# Reshaping a nanobody's interface with LptC

The surface this nanobody covers on LptC, the periplasmic protein of the LPS export ABC transporter, combines helices, strands and loops, with charged side chains scattered among hydrophobic ones. None of these binders has been made or assayed: structures and binding effects alike are computed.

Target sequence: MKKLVWLAALVVLFYGHSRWMLSESRVLPWIEKHEQAVFEQKEGVCNHFTWDTKVSVRANHAKGEWQLDGDKAYMCDYIRAANATVRLLKPQIHTDTELVSLQRSGFPWMSAEVKVQQTTRFELPGRPTLTETGETTYVLRRTVKGMQIAEMTTRSEGNFPR

Starting nanobody: QLQLQESGPGLVKPSETLSLTCTVSGGSVDSDYNIWGWIRQPPGKGLEWIGHIFDGDITDYNPSLENRVTISVDTSKNQFSLKLSSVTAADTAVYYCARQEVSPRFLFLRYVRGQGTLVTVSS

Numbering is sequential along each chain rather than by an antibody scheme. Target residues are always labelled as such; all others belong to the nanobody.

## CDR3 on the strands, CDR2 on a helix and loop

Step 1. Applied to the starting design, D55G/S103A/P104W is predicted to disfavor binding strongly. Beforehand, D55 forms a salt bridge with target R127, S103 hydrogen-bonds to target E132, and P104 nestles among target F122, L130, E132 and F160. Tryptophan may be too large there, but the variant cannot be placed reliably, so its contacts are unknown. It is dropped.

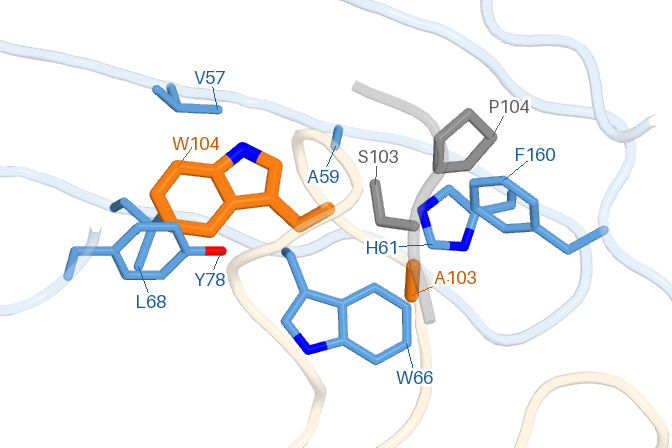
P104W/S103A laid onto the earlier pose near target H61, W66 and Y78, with old side chains gray, new ones orange and target residues blue. Only one of the repeated predictions is pictured each time, with dashes for its possible hydrogen bonds; a bond that most other predictions lack is treated as absent in the text.

Step 2. Where H52Y/I53M is made in CDR2, predicted affinity is essentially preserved. Tyrosine rests against target A84 and L88, which histidine only grazes, while position 53 stays marginal. Packing lost by Y33 and D55 may offset the gain. The starting design stays.

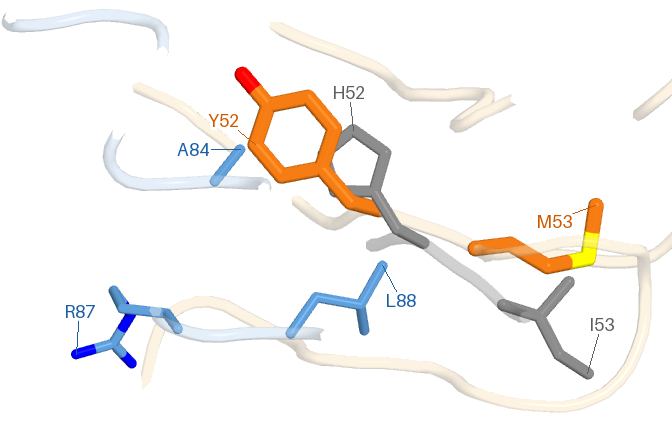
H52Y/I53M beside target A84, R87 and L88.

Step 3. The D55W/E101K/P104R combination sharply reduces modelled affinity. It removes the acids that pair with target R127 and K63, and puts a charge in proline's largely hydrophobic site. Either change could hurt, though no dependable pose shows how. The edits are discarded.

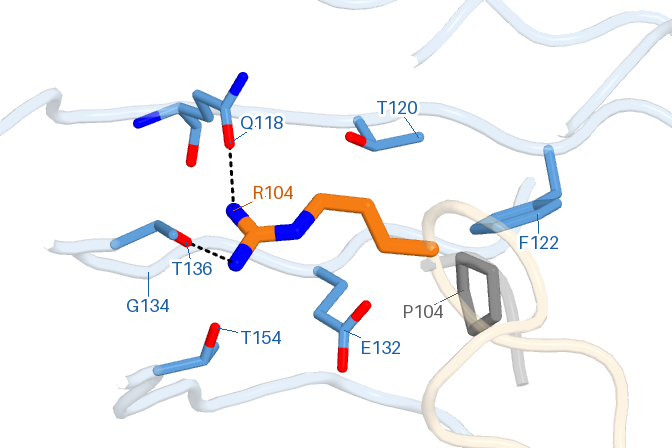
P104R with target T120, F122 and E132.

Step 4. For binding, F54N/D60N is predicted to be harmful. F54 covers target L88, L89, L124 and R127, while D60 pairs with target R87. The variant's placement is uncertain, but asparagine supplies neither a broad nonpolar face nor a negative charge. Neither edit is kept.

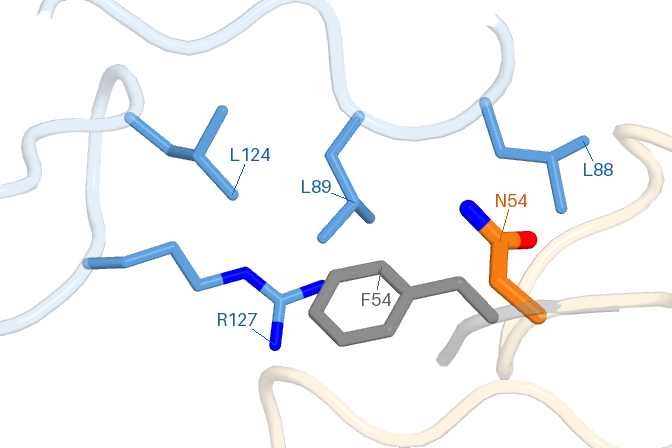
F54N with target L88, L89, L124 and R127.

Step 5. What P104Y/R110M does is greatly reduce predicted binding. R110 only skims target K63 and W66, so suspicion falls on replacing the closely surrounded proline, although no trustworthy pose confirms this. The starting design remains.

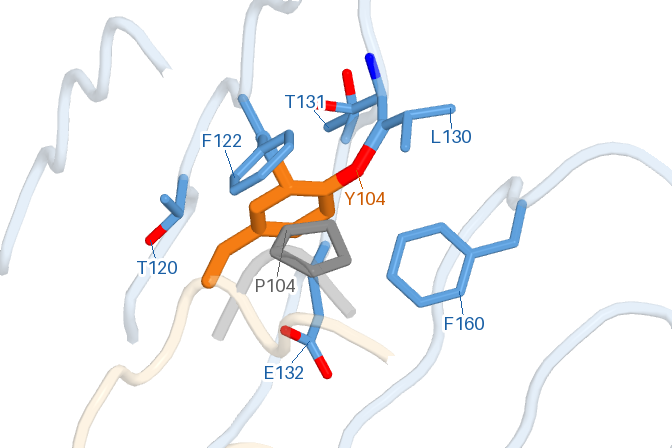
P104Y among target F122, L130 and F160.

## CDR1 and CDR3 around target L130 and F160

Step 6. Applied to the best design so far, Y33L/S103I disfavors binding in the model. In CDR1, Y33 touches target F122, L124, R127, L130 and P161 and hydrogen-bonds to the backbone of target P128; leucine retains only target L130. Isoleucine meets target F160 but lacks serine's hydroxyl for target E132. Either loss could matter, and both edits are dropped.

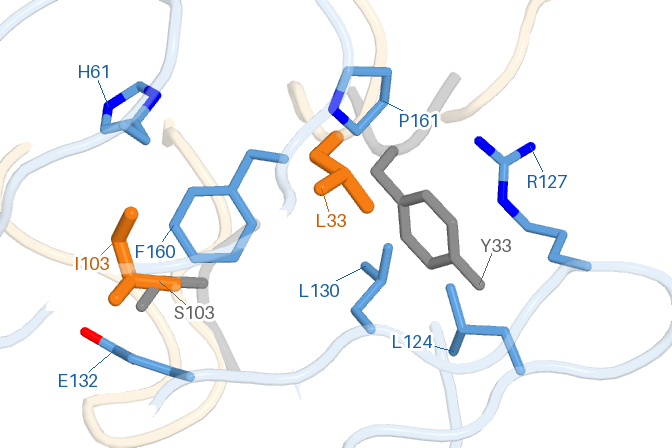
Y33L/S103I near target L130, E132 and F160.

Step 7. Where T59I/P104I is made, computed affinity falls steeply. T59 hardly reaches target L88, again pointing to the proline. No reliable pose emerges, but since even a hydrophobic replacement fares badly, proline's compact, backbone-constraining ring may be what counts. The pair is set aside.

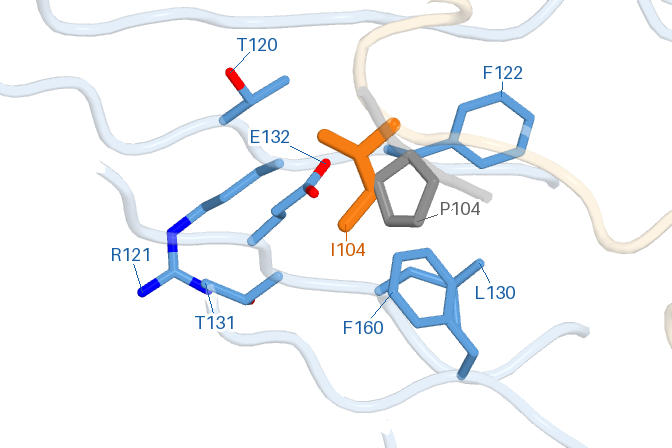
P104I with target F122, L130 and E132.

## The flanks of CDR3 and the neighboring loops

Step 8. The Q100R/L109F pair enhances predicted affinity. Glutamine only brushes target A84 and T85, whereas the longer arginine hydrogen-bonds to target T85 and the backbone of target A81. Phenylalanine keeps leucine's contacts with target H61, W66 and F160 and also reaches target A59. Both edits plausibly help, and both are carried forward.

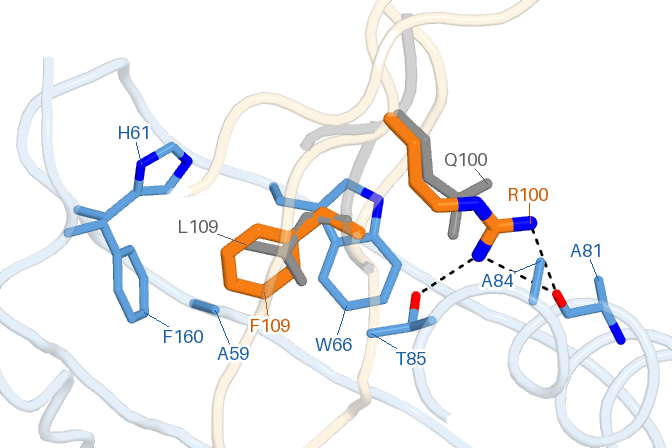
Q100R/L109F with target A59, W66, A81 and T85.

Step 9. For binding, D60W/E101Q is expected to be detrimental. Tryptophan still touches target L88 but forfeits the salt bridge to target R87, and I35 and F54 lose packing on that helix. Position 101, by now making little contact, gains a hydrogen bond to the backbone of target P161, apparently too little compensation. The step 8 design stands.

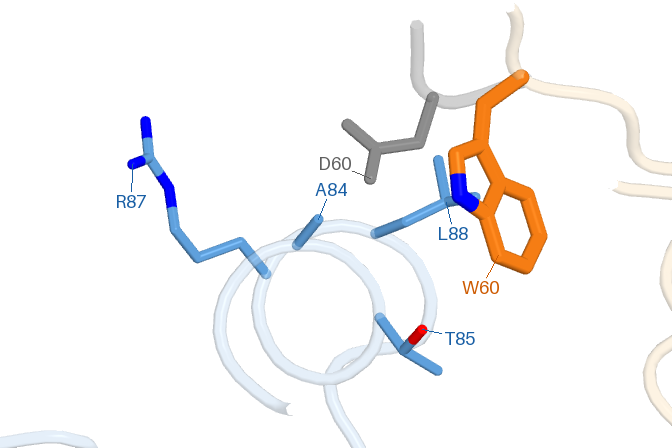
D60W beside target R87 and L88.

Step 10. What Y33R/R110G does is boost modelled binding. This is surprising, because R33 exchanges tyrosine's extensive contacts for packing on target F160, and F109 loses its backbone hydrogen bond to target W66. Position 110 is peripheral before and after.

Electrostatics may explain the gain: D32 switches its salt bridge from target R127 to target R162, D57 pairs with target R127, and R99 no longer sits close to the positive target K63. Removing R110 also takes a positive charge from that neighborhood. Neither edit can be credited alone, and both are kept.

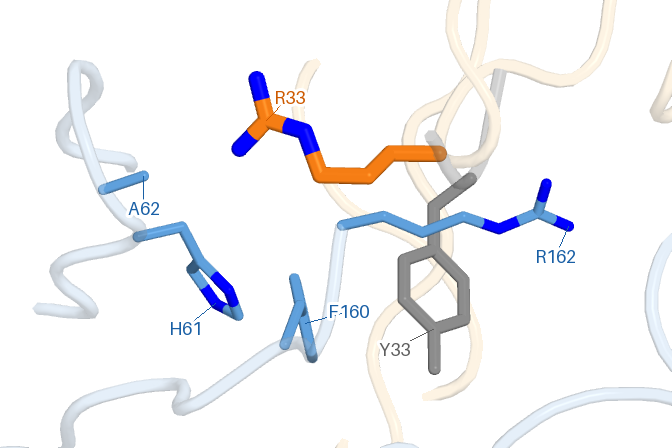
Y33R near target H61, F160 and R162, with the old binder laid onto the new pose.

Step 11. Applied to the best design so far, N34Y/I58L is predicted to be roughly binding-neutral. N34 has no lasting contact, and tyrosine merely grazes target K63. Position 58 trades target L88 for target R127. Elsewhere, gains such as a salt bridge from D30 to target R162 bring no clear benefit, so the edits are left behind.

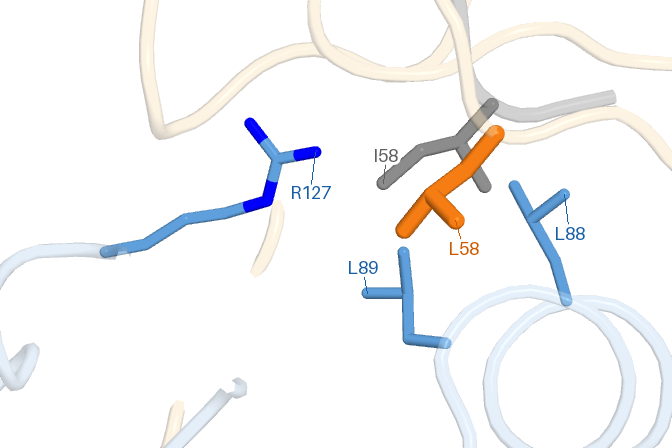
I58L with target L88, L89 and R127.

## Along CDR3 to target W66

Step 12. Where V102L/R105H is made, predicted affinity plunges. V102 lies against target F122 and L130, while R105 forms a salt bridge with target E35 and hydrogen-bonds to target Q118, T136 and Y138. The shorter, mostly neutral histidine probably cannot sustain that network, but the pose is unresolved and leucine may share the blame. Both are discarded.

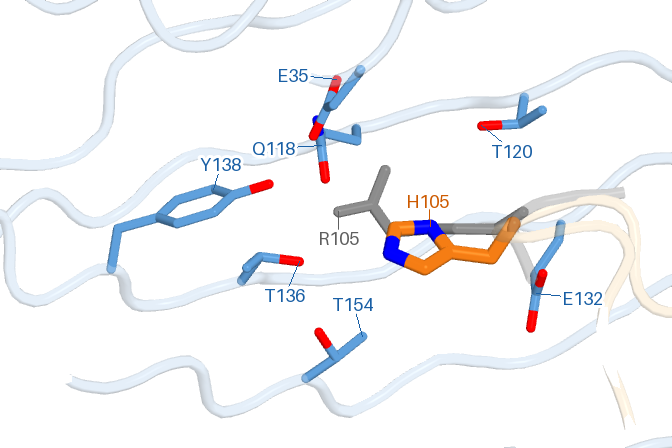
R105H among target E35, Q118, T136 and Y138.

Step 13. The R33K/F108R/F109R combination severely reduces computed affinity. Before the edits, R33 touches target F160, F108 lies on target Y78, A81 and A82, and F109 on target H61 and W66. The variant has no credible placement; charged side chains presumably suit these ring-covered patches poorly. The step 10 design stays.

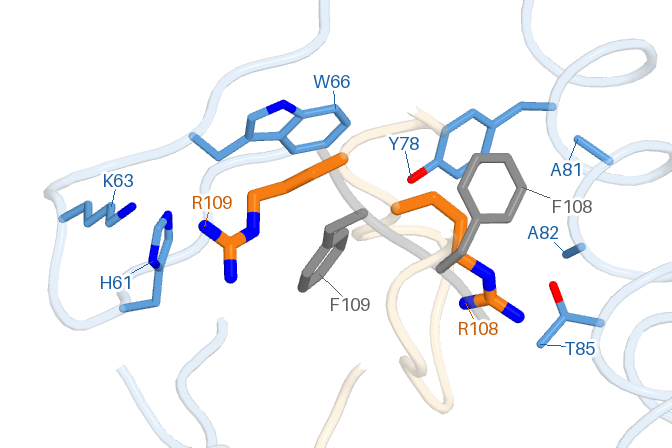
F108R/F109R with target H61, W66, Y78 and A82.

Step 14. For binding, D60Y/F109S is predicted to be harmful. Tyrosine preserves packing on target R87 and L88 but cannot form the salt bridge. The small serine keeps target W66 and loses target H61, while R100 loses its hydrogen bond to target T85. These edits are also dropped.

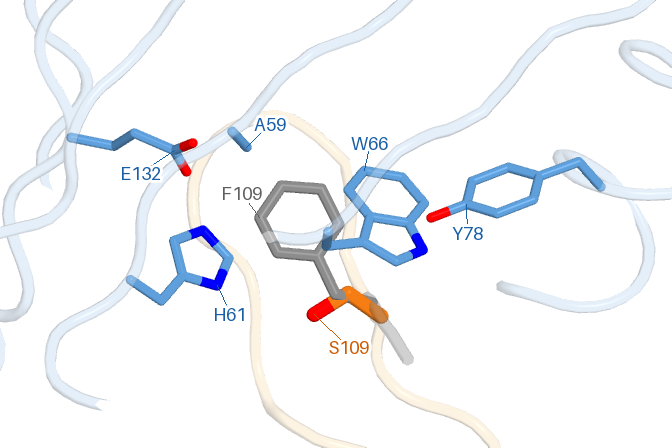
F109S near target H61 and W66.

Step 15. What D57F/V102I/F109Y does is strengthen predicted binding. Isoleucine retains valine's contacts and extends to target L89. Y109 keeps target H61 and W66, adds packing on target E132 and F160, and restores the backbone bond to target W66. It also hydrogen-bonds to target E132, as its new hydroxyl allows. These gains seem to outweigh the salt bridge to target R127 surrendered at position 57. All three edits are kept.

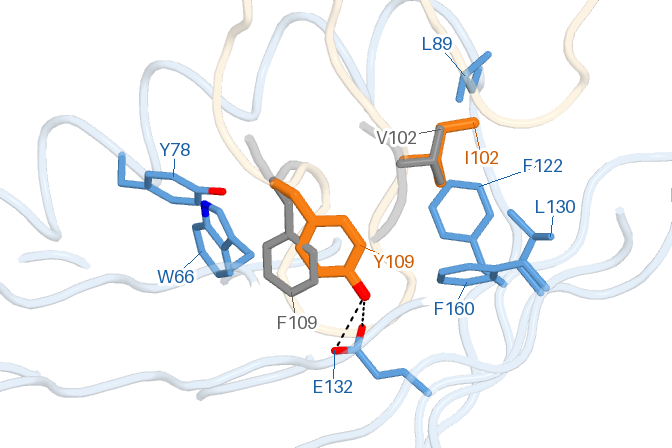
V102I/F109Y with target W66, L89, F122 and E132.

## The whole interface

The best design overall carries Y33R/D57F/Q100R/V102I/L109Y/R110G and is predicted to bind far better than the start.

Final sequence: QLQLQESGPGLVKPSETLSLTCTVSGGSVDSDRNIWGWIRQPPGKGLEWIGHIFDGFITDYNPSLENRVTISVDTSKNQFSLKLSSVTAADTAVYYCARREISPRFLFYGYVRGQGTLVTVSS

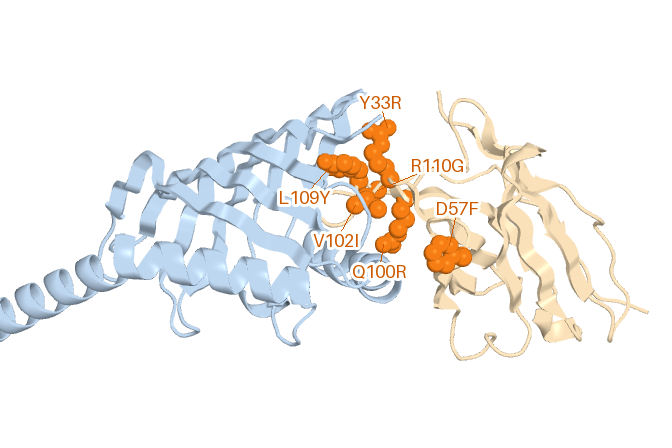
The final complex, with the target pale blue, the nanobody pale orange and side chains that differ from the start as orange spheres.

The predictions favor an interface carried by CDR3: proline at 104 in a snug hydrophobic site, arginine at 105 facing target E35, and aromatic rings at 108 and 109, with tyrosine at 109 also reaching target E132. Improvements also accompany a long hydrogen-bond donor at 100, isoleucine at 102, and arginine at 33 paired with glycine at 110. In CDR2, the predictions favor phenylalanine at 54 over target L88 and L89, and acids at 55 and 60 opposite target R127 and R87.

They argue against replacing P104, removing the charge at 60, or putting charged or small polar side chains in place of the CDR3 rings. Because every step combines edits, each single-position preference remains an inference.